How can one small protein cover a surface where hydrophobic side chains, charged groups and exposed backbone lie side by side? That is the problem posed by this site on a DUF1795 domain-containing protein from Flavobacteriales. All structures and outcomes here come from computation, with nothing measured in the laboratory.

The target sequence is: MKKNLILIIGFCCFTMMSFTMNDIIDFLSTGTELNFNNEKYELAWSSHPNATYFKQEYLRKSDKLEKYEKMLMVEAIKTTLNPENVSQMKINELTNIKKVNPIVSFKQVQVSNQNDKIISFTISGGNILEWNVYRYQQQQAGKENMIILYAYSYRNYASTKEDVTKFMDYVKNNENKMIETITKTNIPKVKINQS

The starting 90-residue minibinder is: SESKKERLLRILRHVRLNLLENGDDSDDKDGWDIALFAVERVEKIVENSDEDQIDAIEEEVIIFIVLVQGFIGDDDSDLVRDRRHRDDSF

Co-folded model of the target and the binder:
């Protein structure tokens, strides 16, 4: 009886592991690999929460979904909104979070001669400190308008004062360069792939 | 608009209320009691500080709050991690 229970539990765990190892779908047709800031990022996770919203995360080989230092994010939303509308919605969200989140800070950048909007911001949740550089771009996919989010994220899982100071210094030292890098990045042309 | 001092006090009081409301259910009640005592002391320091003193201590107070929030593992910890599962977080 005890041996049969162990076998049943082992089988259930094995099948659950097999299910979680399914192929990662490139919904946006942006490829399984991105090169950014002289580093290679590989598609590590994707989802479409609903019919209009698509999300993809790219990680360096040294990073993991559950704990990473750097991530690239490519998202698309089918919408009639423009980059100004979407970026202002994010700013409003950050403004509210800043009321209770001590590390929240944000900076908006207007890209000359383009409608793209860039927001550089910091945020925390628990022991996670995160710095994000978001670029919102309007693209056409067939007959539908979309907003594409192309984003860089940097994380520190902080437990000491030295960890927090290191995070703050990293952001100070790298923010302008990263804004410049993401401004100059050729965002891939998105083509929604649901079949 | 809100001064640096006013913002720091609002955040410290928010953290203090969280510690008071949830401390009895904590697996580490002694650690939460120590955190509460520390938050109350820092709140008093900020209350008694003028604008020049606030400018000098602001970064240290921010670091302190970040570390306390990381220790207690507040509900906002999922704000960053839960991004994958949200359908409105664009």

The binder meets the target through helix 1, helix 3 and a long C-terminal loop. Each trial mutates the working design, the best binder so far, and mutations carry forward only if they improve on it.

What happens with L67A and D74G? In helix 3, L67 rests against target T160, K161 and V164, while loop residue D74 grazes target G126. The variant scores far below the starting design. A67 reaches only target K161, and G74 has no lasting contact. Lost hydrophobic coverage is a likely cause, though glycine may also loosen the loop.

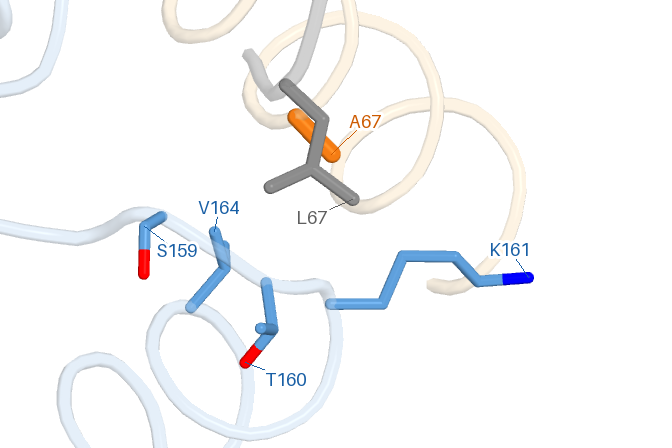
L67A is shown with the old side chain gray, the new one orange, and target S159, T160, K161 and V164 blue. Throughout, dashed lines are the polar contacts of just the one model drawn; the description keeps to bonds found in a majority of the models.

How do E60D and D74Y fare? E60 in helix 3 forms a salt bridge with target K161, and D74 lies at the edge of target G126. The pair is predicted to bind more tightly and enters the working design. D60 keeps the bridge, and Y74 makes a backbone-to-backbone hydrogen bond with target G126. A better-seated loop may explain the gain, but neither mutation is tested alone.

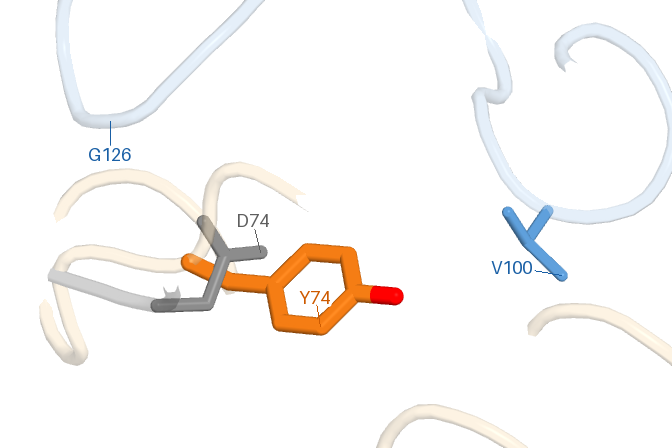
D74Y is shown beside target V100 and G126.

What follows from R7Q and R81L? R7 in helix 1 hydrogen-bonds to the backbone of target K98, N101 and P102, and loop residue R81 touches target I128. The modelled interaction gets weaker. The new leucine lies along target I123, S124, G125 and E130, but Q7 only brushes target K98. Glutamine probably lacks the reach to replace arginine's hydrogen bonds.

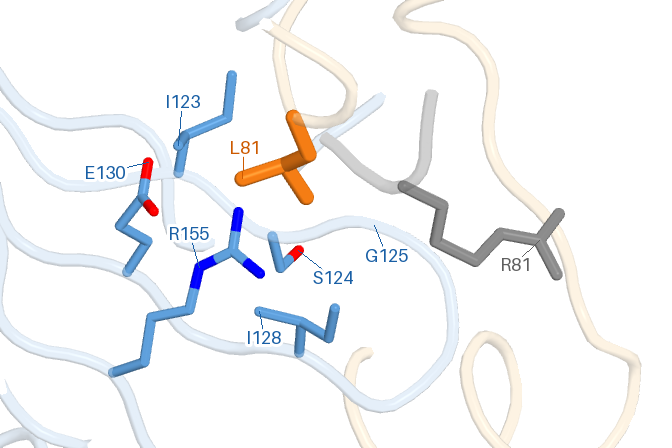
R81L is shown near target I123, S124, G125 and E130, with the old binder laid onto the new pose.

How does helix 3 respond to I62V and L67F? I62 touches target P102, and L67 now spans target S159, T160, K161 and V164. This variant is expected to be a much weaker binder. V62 keeps its partner, but F67 loses target S159 and V164. Since alanine also loses V164, leucine's shape may matter more than bulk, although both trials include another mutation.

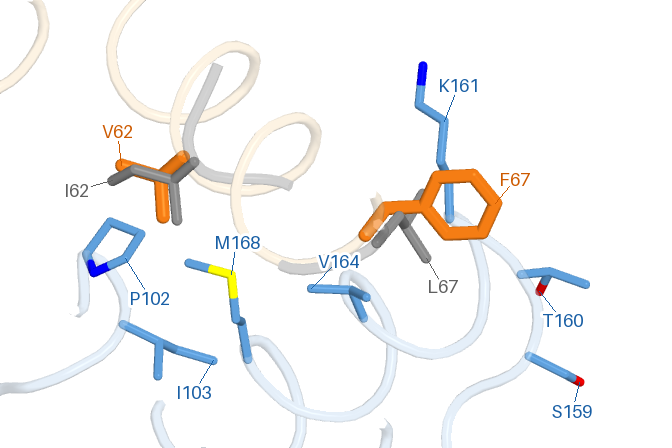
L67F and I62V are shown with target P102, T160, K161 and V164.

What do D75N, R86H and F90T do to the loop? D75 touches target G125, R86 bonds with target K55 and E93, and F90 meets target I77 and Y136. The result scores below the working design. N75 stays against G125, but H86 and T90 hold no steady contact, and binder R83 and R84 lose backbone hydrogen bonds to target K55. The end of the loop seems to lose its anchoring.

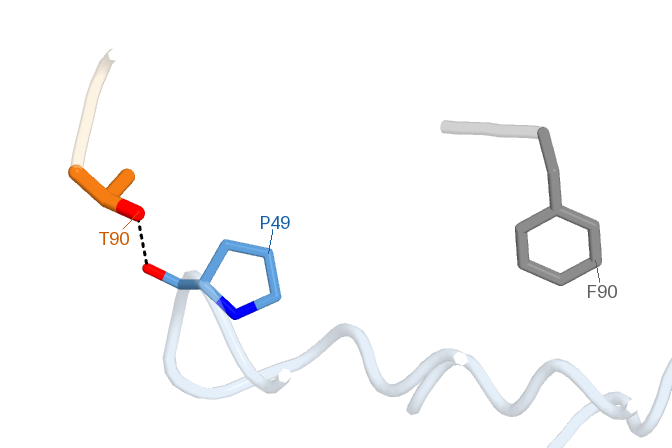
F90T is shown with target P49, with the old binder laid onto the new pose.

What comes of I34K, I65L and D88K? I34 in helix 2 has no regular target partner, I65 in helix 3 meets target P102, and loop residue D88 skims target Y53. The modelled interaction gets stronger, so all three are kept. Their own contacts stay much the same, while binder V66 gains target P102. Helix 3 may settle differently, but the contacts offer no clear explanation.

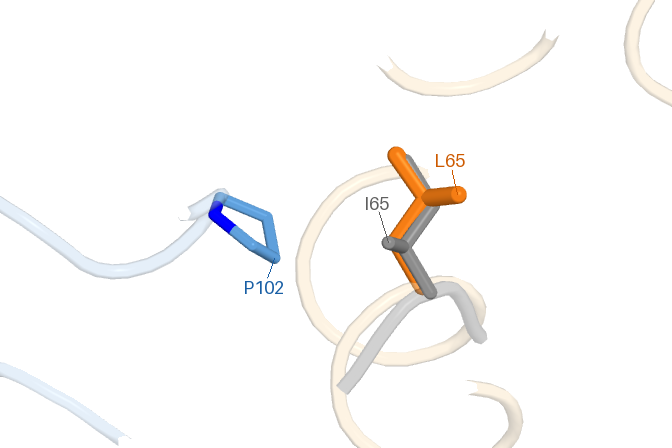
Binder mutation I65L is shown next to target P102.

How do V66A and Q69W compare? In helix 3, V66 sits among target P102, I103, L129 and V164, and Q69 hydrogen-bonds to the backbone of target V100. The variant is predicted to bind more weakly. A66 retains only target I103 and V164, while W69 leans on target V100 and P102 without the hydrogen bond. Either the reduced packing or the missing bond could be responsible.

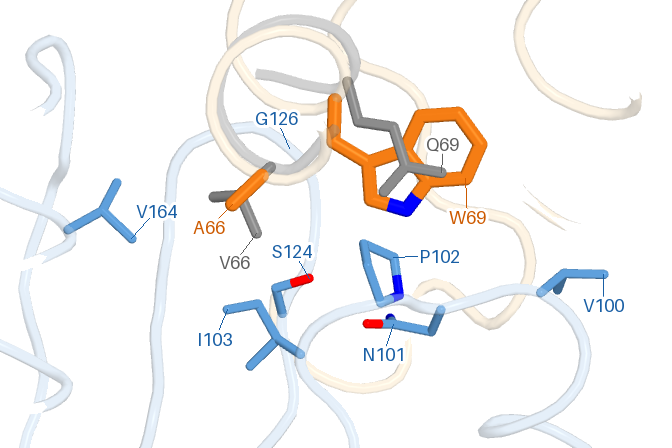
V66A and Q69W are shown among target V100, P102, I103 and V164.

What is the effect of I62F and L65Q? Both of these helix 3 residues lie against target P102. The variant scores far below the working design, and its placement on the target is too uncertain to read contacts from. Plausibly, phenylalanine crowds the proline ring, or glutamine is too polar to cover it well.

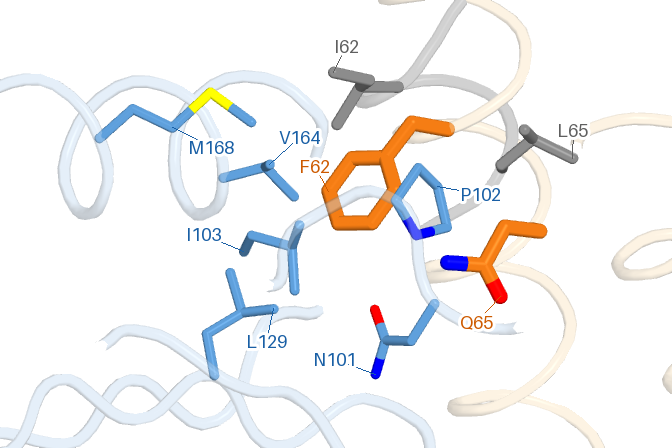
I62F and L65Q are shown with target N101, P102 and I103.

Where do the loop mutations D76A and S89A lead? D76 makes only glancing contact with target V100, as S89 does with target Y53. The variant is expected to be a stronger binder and becomes the working design. A76 remains peripheral, but A89 nestles against target Y53 and I77. A methyl group probably suits those neighbours better than a hydroxymethyl, though removing the charge at 76 may also help.

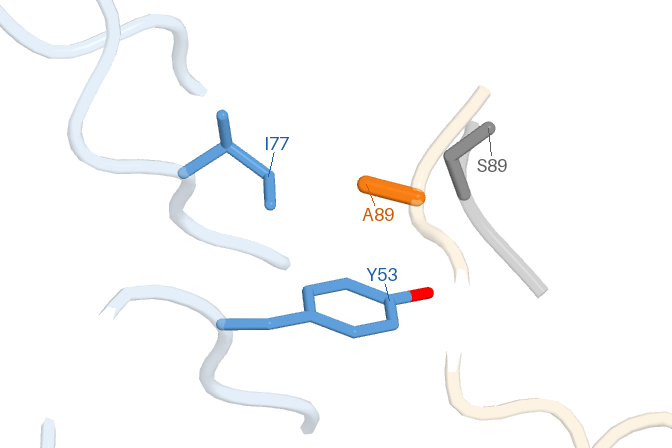
S89A is shown beside target Y53 and I77.

What if the loop takes Y74E, D75E and R81H? Y74 bonds through its backbone to target G126, D75 touches target G125, and R81 touches both glycines. The modelled interaction gets weaker. E74 keeps the backbone bond and H81 hydrogen-bonds to both glycines, but E75 loses contact, and binder R83 loses its salt bridge to target E57. Those losses may outweigh the new bonds.

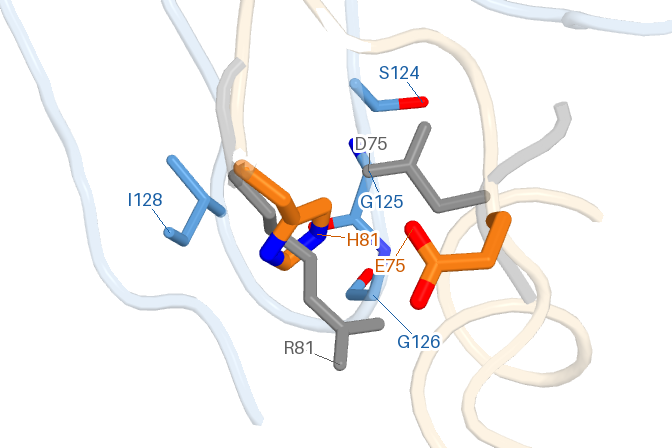
R81H and D75E are shown with target S124, G125, G126 and I128.

How does a trial of R10Y, R84E and F90L turn out? R10 in helix 1 hydrogen-bonds to the backbone of target K99. In the loop, R84 pairs with target E57 beside W45, and F90 now lies among target I77, T79, L81, V86 and M89. The variant is predicted to bind more weakly. Y10 touches K99 without the bond, E84 disengages, and L90 leaves its hydrophobic patch. Repulsion between E84 and target E57 is one likely contributor.

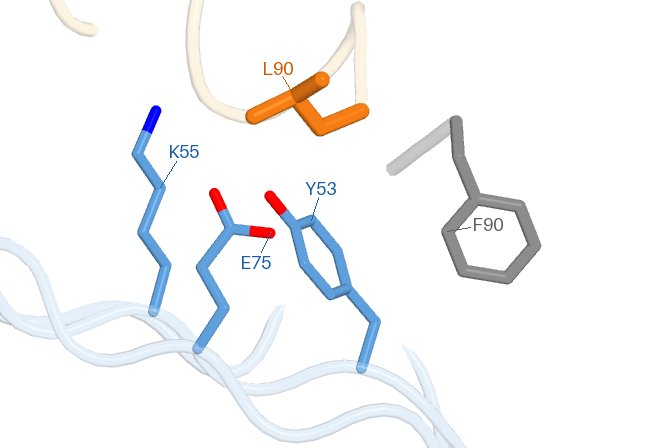
F90L is shown near target Y53, K55 and E75, with the old binder laid onto the new pose.

What about E59Q and A89S? E59 in helix 3 rests on target M168, and loop residue A89 on target Y53 and I77. This pair scores below the working design. Q59 still meets M168, whereas S89 has no stable partner. That agrees with a preference for alanine at 89, although a cost from E59Q cannot be excluded.

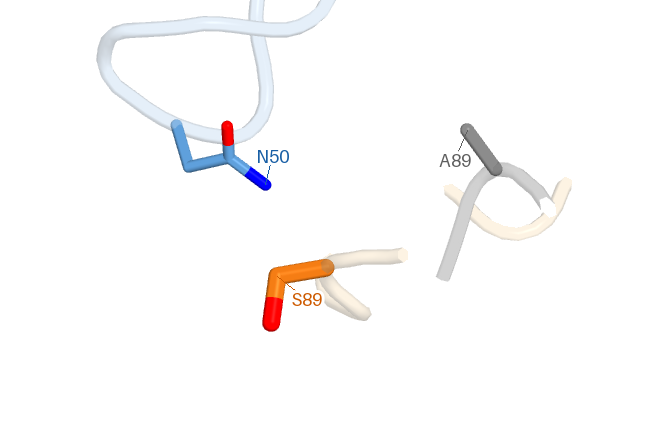
A89S is shown with target N50, with the old binder laid onto the new pose.

What do H14F and I63D bring? H14 in helix 1 touches target V100, and I63 in helix 3 fits against target K161, V164 and M168. The modelled interaction gets much weaker, and no reliable bound arrangement emerges. Burying aspartate's charge against valine and methionine is the likeliest problem, but the share due to H14F is unknown.

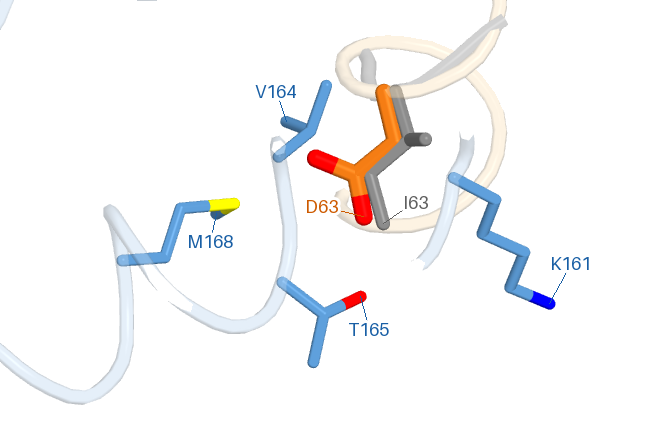
I63D is shown with target K161, V164, T165 and M168, with the variant laid onto the earlier design's pose.

How do E59Q, L79F and F90L act together? E59 touches target M168, loop residue L79 contacts target E93, I97 and I123, and F90 occupies the patch around target I77. The variant is expected to be a weaker binder. Q59 keeps its contact, F79 shifts to target K90, F121 and I123, and L90 misses target T79 and L81. A poorer fit at either loop position could account for this, as could the lost charge at 59.

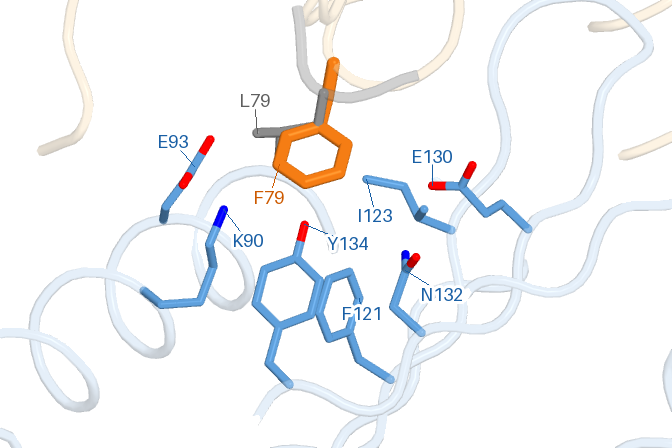
L79F is shown among target K90, E93, F121 and I123.

What results from Y74T and F90L? Y74 holds its backbone bond to target G126, and F90 reaches across target I77, T79, L81, V86 and M89. The variant scores below the working design. T74 merely grazes G126, and L90 again falls short of T79 and L81. Leucine appears too small for this patch, though F90L is never tested alone.

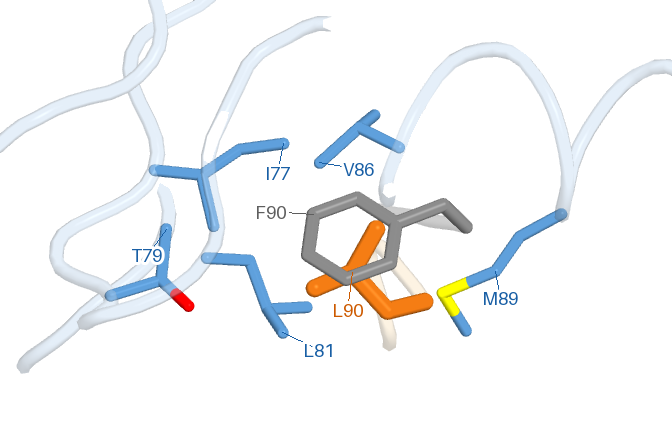
F90L is shown with target I77, T79, L81, V86 and M89.

The best design overall carries I34K, E60D, I65L, D74Y, D76A, D88K and S89A. It scores far above the start, and its interface is predicted with confidence.

Its sequence is: SESKKERLLRILRHVRLNLLENGDDSDDKDGWDKALFAVERVEKIVENSDEDQIDAIEEDVIIFLVLVQGFIGYDASDLVRDRRHRDKAF

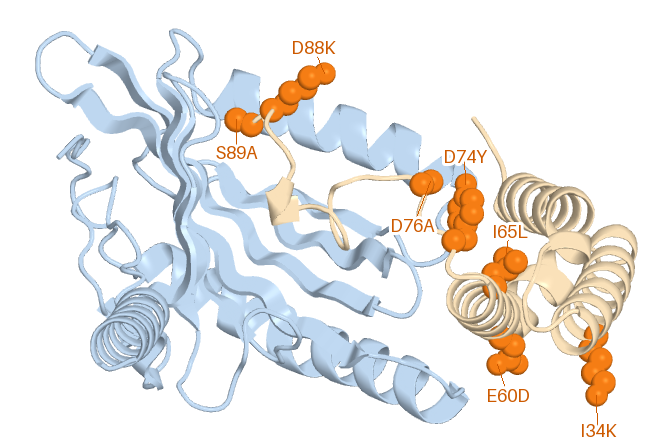
The whole final complex is shown with the target pale blue, the binder pale orange and the side chains that differ from the start as orange spheres.

Because the mutations come in groups, preferences at single positions remain inferences. On helix 3, the predictions favor an aliphatic face: I62, L65 and V66 around target P102, and I63 and L67 against target V164, with D60 pairing with target K161. Binder R7, R10 and Q69 supply hydrogen bonds to the target backbone between K98 and P102.

In the loop, the predictions favor tyrosine at 74 beside target G126, leucine at 79, and arginines at 83, 84 and 86 facing target E130, E57 and E93. The chain does best ending in a small nonpolar A89 and an aromatic F90, both against target I77. The predictions disfavor polar or charged groups in the aliphatic face, marked changes in its side-chain sizes, an acid opposite target E57, and a smaller residue at 90.